Fitting a nanobody to the helices of a DnaB-like domain

A protein surface that mixes oily and polar side chains poses an awkward problem: a binder has to cover the hydrocarbon without cutting charged groups off from water. Here that surface belonged to the DnaB-like helicase N terminal domain protein of Orientia tsutsugamushi, and the binder was a nanobody. All structures and binding outcomes below came from computation, and none was measured.

Target sequence: MEKDLAKIAPSNIQAEQMILGAILINNRALYNINEFLLPEHFYEPLHGKIYKSINLIISKGISATVISLKKYARQ

Starting nanobody: QVQLVESGGGLVQAGGSLRLSCVVSGSSSNYSFMGWYRQAPGKQRELVAAILNDGITNYVDSVKGRFTISKDNAKKTVYLQMNSLKPEDTADYFCNLLIRLGSGESVWGQGTQVTVSS

Numbering runs sequentially along each chain, with no antibody scheme. At the start, the nanobody's F33 in CDR1 lay on target A15 and I19. Framework L47 and CDR2's A50 and N58 gathered around target M18, while L101 in CDR3 reached target E16, I19, L37 and F42. Each step made swaps in the baseline, the best nanobody so far.

The binder with Y59->R/S103->F was predicted to underperform the baseline. Y59 in CDR2 had only grazed target M18, and S103 in CDR3 target N12. With a new charge and a new ring at these margins, the variant had no reliable placement, so neither swap could be singled out.

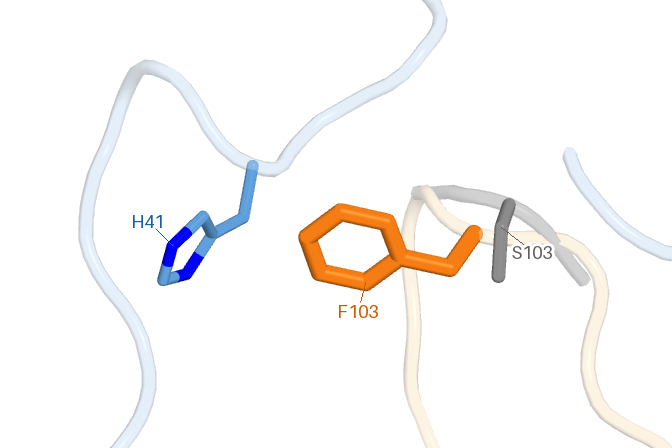
S103->F near target H41, with the old side chain in gray, the new one in orange and target residues in blue. These views use one predicted model apiece and draw its polar contacts as dashes; some don't hold up in repeat predictions, and the text doesn't count them.

Against the target, the N58->Y/L101->E variant performed worse than the baseline in the model, and its position was uncertain. N58 had hydrogen-bonded to the backbone of target M18. Tyrosine may have spoiled that geometry, or glutamate may have suffered in leucine's largely oily niche, beside the like charge of target E16.

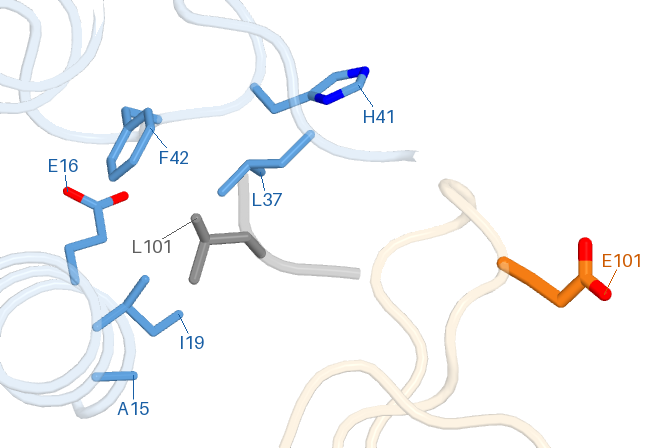
L101->E laid onto the earlier pose, with target A15, E16, I19, L37, H41 and F42.

Predicted binding strength for the L52->M variant seemed lower than for the baseline. L52 in CDR2 had rested on target A22. Methionine is similarly hydrophobic but longer and more flexible, and with no dependable structure, contacts could not explain the drop.

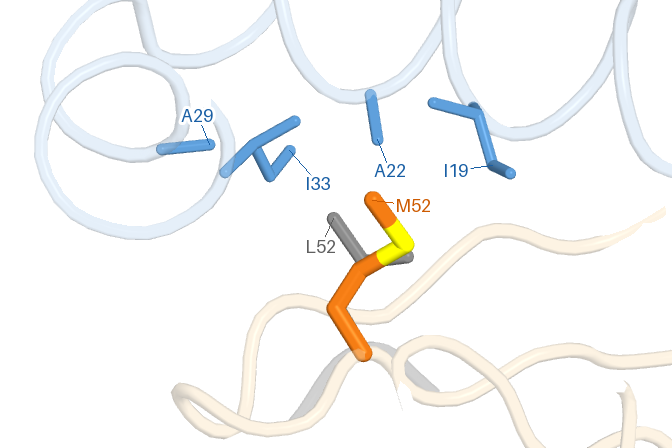
L52->M with target I19, A22, A29 and I33.

The binder with F33->E was expected to bind less well than the baseline, and it found no convincing pose. The ring had covered target A15 and I19, which probably offered a carboxylate nothing in exchange for the water it would lose.

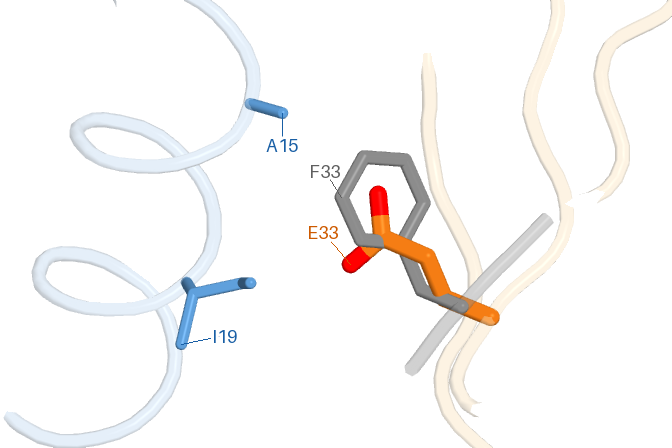
F33->E laid onto the earlier pose, with target A15 and I19.

The S32->L/N58->L variant fared worse than the baseline in the prediction. S32 in CDR1 had just brushed target F36, while N58 had supplied a hydrogen bond that a leucine side chain cannot make. The placement was unreliable, leaving each swap's role open.

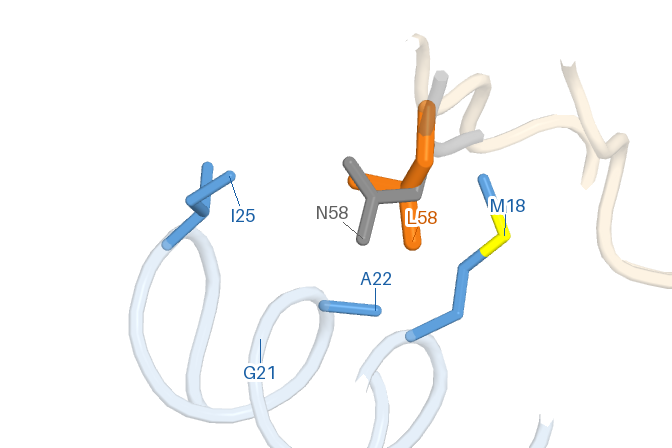
N58->L with target M18, G21, A22 and I25.

Computed binding strength for S28->A/S32->L was far higher than for the baseline. Where serine had skimmed target F36, L32 nestled against both I19 and F36, and the nanobody's N58 gained contact with target I25. Position 28 in CDR1 had no lasting contact either way. The added hydrophobic cover was a plausible cause, though A28 might have helped shape the loop. It also cast suspicion on N58->L in the previous step. Both swaps entered the baseline.

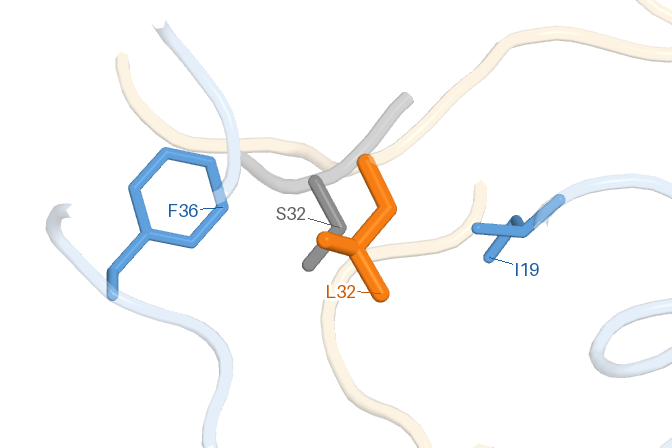
S32->L with target I19 and F36.

The binder with A50->D/L98->Y was predicted to fall far short of the baseline. A50 had sat against target M18, and L98 in CDR3 had lightly touched target A15 and I19. No trustworthy pose emerged. A charge against methionine, a crowded tyrosine or both could have been responsible.

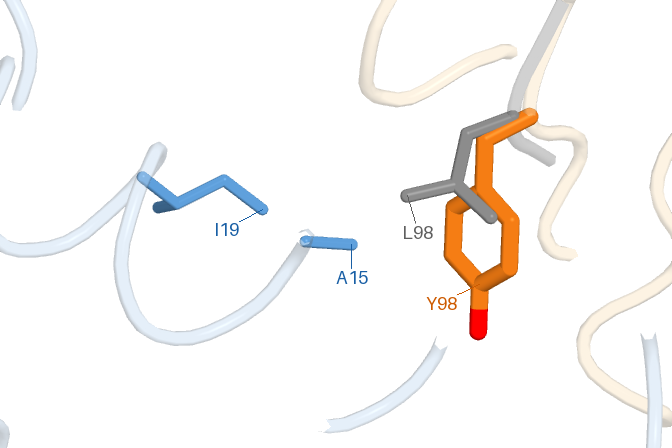
L98->Y laid onto the earlier pose, with target A15 and I19.

In the model, L32->K/S103->R performed worse than the baseline. K32 still lay on target F36 but gave up I19, and the nanobody's N58 left target I25. R103 lacked even serine's faint contacts with target K7 and N12. Lysine's hydrocarbon stem may have been only a partial substitute for leucine, though arginine's share was unknown.

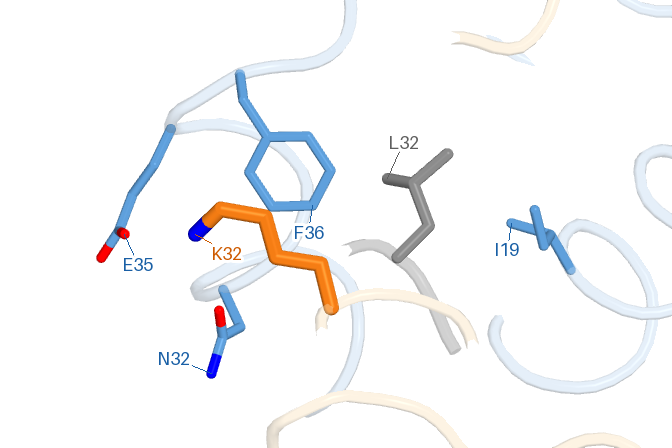
L32->K with target I19, N32, E35 and F36.

Binding strength for L52->M, made on the updated baseline, was predicted to be far higher. Leucine had contacted target A22 and I33, whereas methionine lay across I19, A22 and A29. The nanobody's I56 also picked up target A22, and its R100 picked up target F36. This same swap had lost ground before A28 and L32 arrived, suggesting that the flexible chain paid off only once CDR1 helped seat the binder. M52 was carried forward.

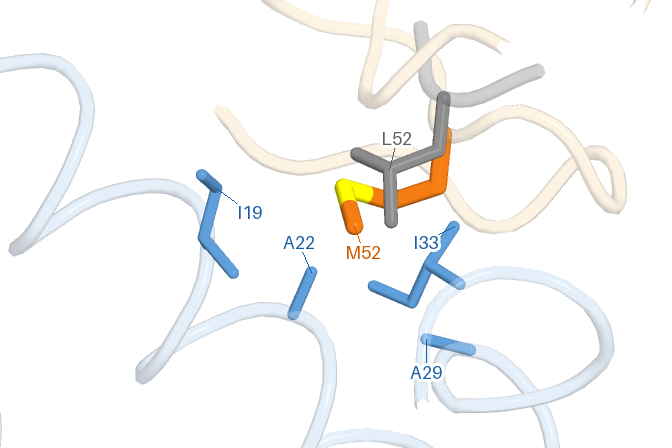
L52->M with target I19, A22, A29 and I33.

The binder with L98->F was modelled as weaker than the baseline. The ring pressed on target A15, which leucine had only grazed, but the nanobody's R100 came off target F36. Extra bulk may have nudged CDR3 aside, which would also fit the earlier variant carrying tyrosine here.

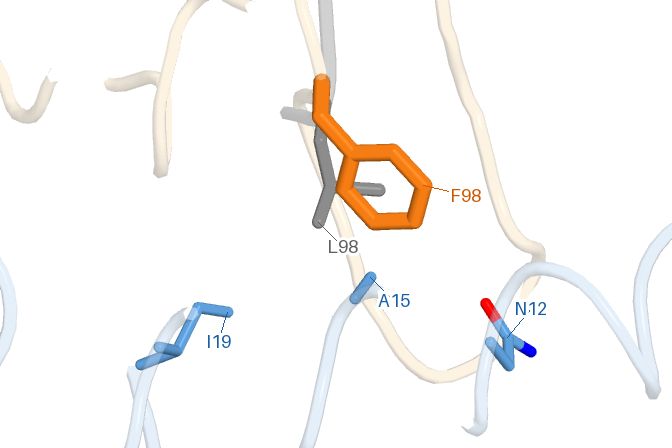
L98->F with target N12, A15 and I19.

Against the target, L32->I/I99->E performed about on par with the baseline in the prediction. I32 kept leucine's contacts with target I19, F36 and L37, losing I33. Position 99 in CDR3 only skirted target F36 before and after, so its new charge could probably stay in water. Neither swap was kept.

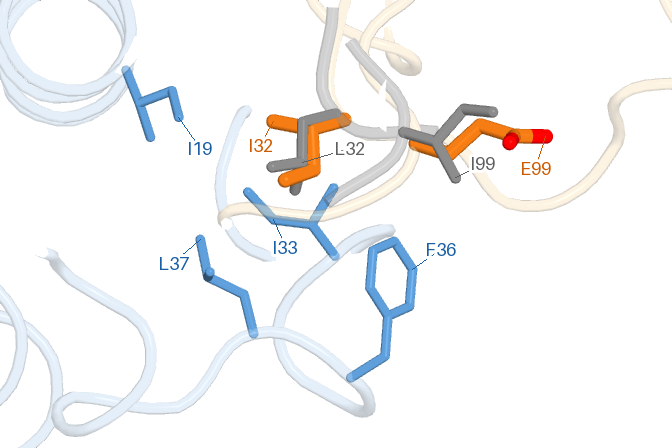
L32->I/I99->E with target I19, I33, F36 and L37.

Predicted binding strength for M34->V/N53->S was higher than for the baseline. Position 34 in CDR1 made no steady contact in either form, and S53 in CDR2 brushed target N32 and I33 just as asparagine had. The nanobody's F33, however, now reached target M18. The smaller side chains may have let the loops settle, but contacts could not say which mattered. Both joined the baseline.

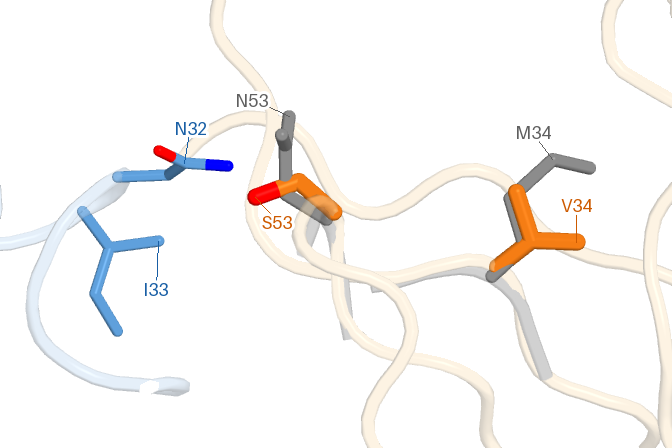
M34->V/N53->S with target N32 and I33.

The binder with L101->I was expected to underperform the baseline. Isoleucine retained target E16, L37, H41 and F42 but lost I19. The nanobody's R100 also left target F36, while its G102 gained a backbone hydrogen bond with target H41. Branching closer to the backbone apparently suited this niche less well than leucine's shape.

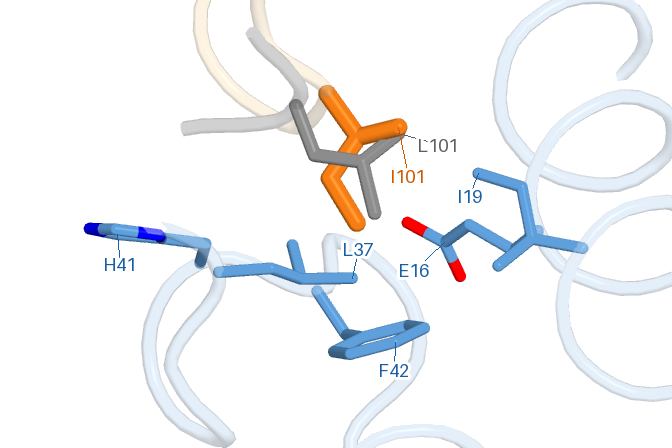
L101->I with target E16, I19, L37, H41 and F42.

The G102->L variant did worse than the baseline in the model. Glycine had hardly met target H41, while leucine packed against H41 and Y43 and made a backbone hydrogen bond with H41. The nanobody's D54 also bonded to the backbone of target A29. Yet its L101 lost target H41 and its R100 lost target F36, so the new contacts may have come at their neighbors' expense.

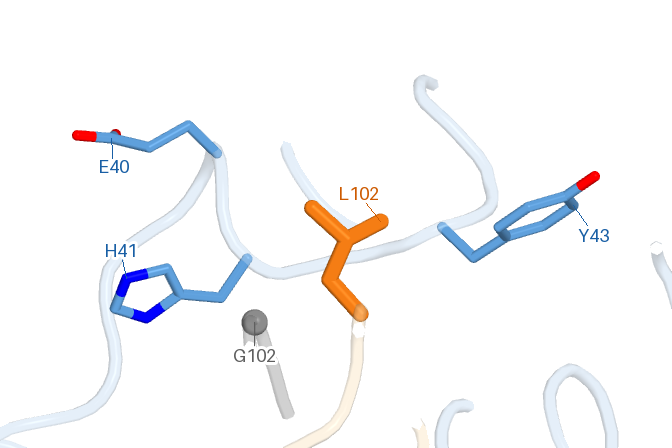
G102->L with target E40, H41 and Y43.

Computed binding strength for F33->Y/G102->D seemed roughly level with the baseline. Y33 held target A15 and I19 but not M18, and D102 leaned on target H41 more than glycine had. The nanobody's R100 again lost target F36, so that contact did not appear essential. The baseline stayed unchanged.

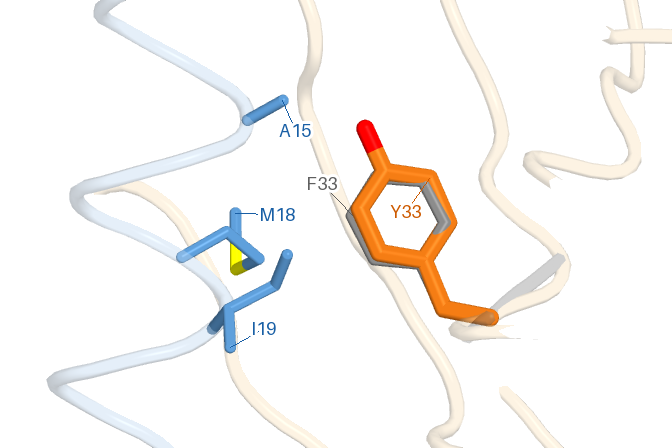
F33->Y with target A15, M18 and I19.

The binder with F33->Y/A50->G was predicted to trail the baseline by a wide margin. Y33 covered target M18 and I19 but not A15, and G50 lost alanine's contact with M18. The nanobody's N58, R100 and L101 slipped off target I25, F36 and I19 respectively, despite a new backbone bond from its G102 to target H41. Since tyrosine had just been tolerated with another partner, the missing methyl group at 50 was the likelier cause.

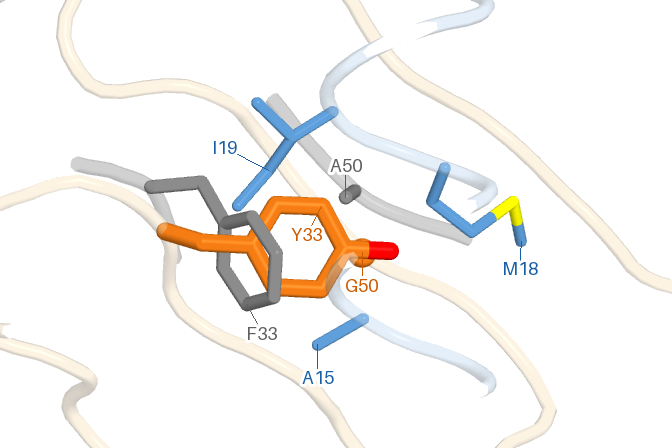
F33->Y/A50->G with target A15, M18 and I19.

In the prediction, L101->V/G102->R performed far worse than the baseline. The shorter valine lost target I19 and L37, and the nanobody's R100 lost target F36. Unlike glycine, R102 hydrogen-bonded with target N12 and the backbone of E40, H41 and F42. Those bonds evidently did not rescue the pair, and the isoleucine result pointed toward lost packing at 101.

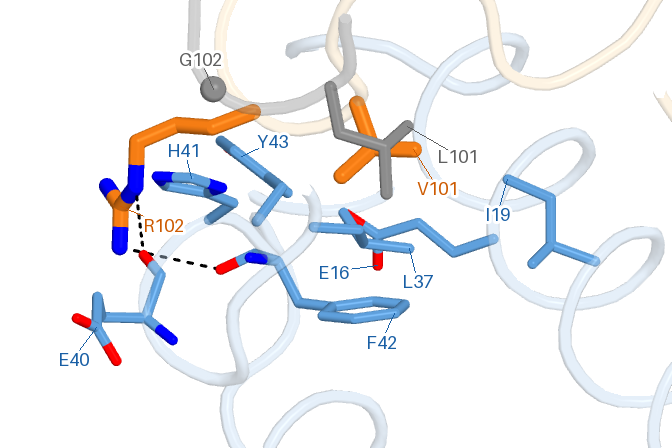
L101->V/G102->R with target E16, I19, L37, E40, H41, F42 and Y43.

Modelled binding strength for D54->S/G102->K was about the same as for the baseline. S54 in CDR2 rested on target A29 as aspartate had, and K102 added hydrogen bonds to the backbone of target E40 and H41. L101 and R100 lost the same contacts as with G102->L, so those losses alone could not explain that earlier decline. Neither swap was adopted.

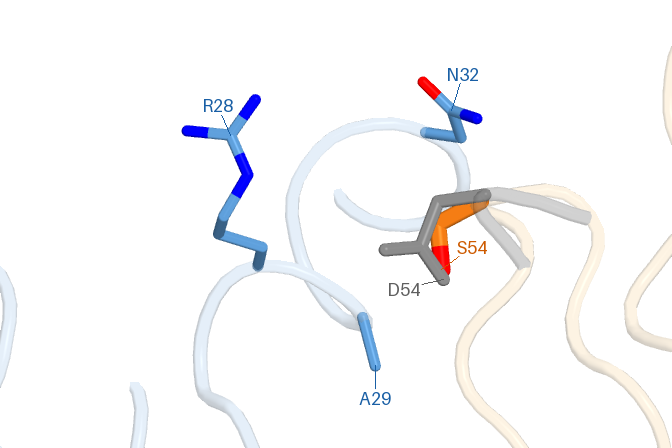
D54->S with target R28, A29 and N32.

The best design overall carried S28->A/S32->L/M34->V/L52->M/N53->S. It was predicted to bind far better than the starting nanobody, with a confidently modelled interface.

Final nanobody: QVQLVESGGGLVQAGGSLRLSCVVSGSASNYLFVGWYRQAPGKQRELVAAIMSDGITNYVDSVKGRFTISKDNAKKTVYLQMNSLKPEDTADYFCNLLIRLGSGESVWGQGTQVTVSS

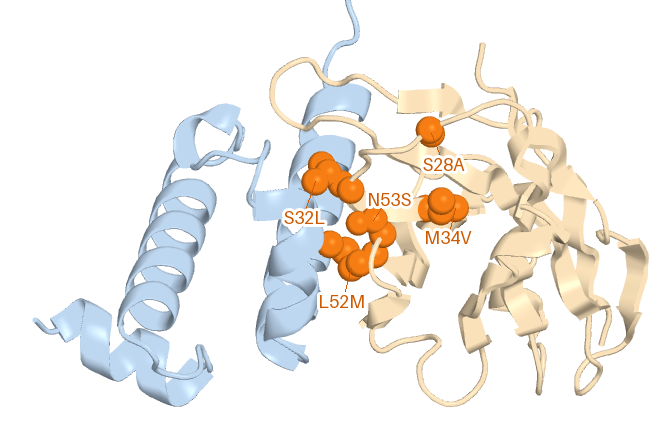
The final complex, with the target in pale blue, the binder in pale orange and side chains that differ from the start as orange spheres.

For this target, the predictions favored close hydrophobic cover around its I19. On the nanobody, that meant leucine or isoleucine at 32 toward target F36 and L37, an aromatic ring at 33 over target A15 and I19, and leucine specifically at 101 between target I19, L37 and F42. Methionine at 52, against target I19 and A22, was favored only with A28 and L32 present. Around target M18, the predictions supported keeping the nanobody's small A50 and hydrogen-bonding N58, although neither was changed alone. Its L47 and I56 also carried contacts but went untested.

The predictions disfavored charges at nanobody positions 32, 33, 50 and 101, most clearly at 33, along with rings at 98, glycine at 50, and isoleucine or valine at 101. Charges were tolerated in some pairings at the peripheral positions 99 and 102, but extra hydrogen bonds from 102 brought no predicted gain. The smaller V34 and S53 were favored together, apparently by helping the existing contacts fit.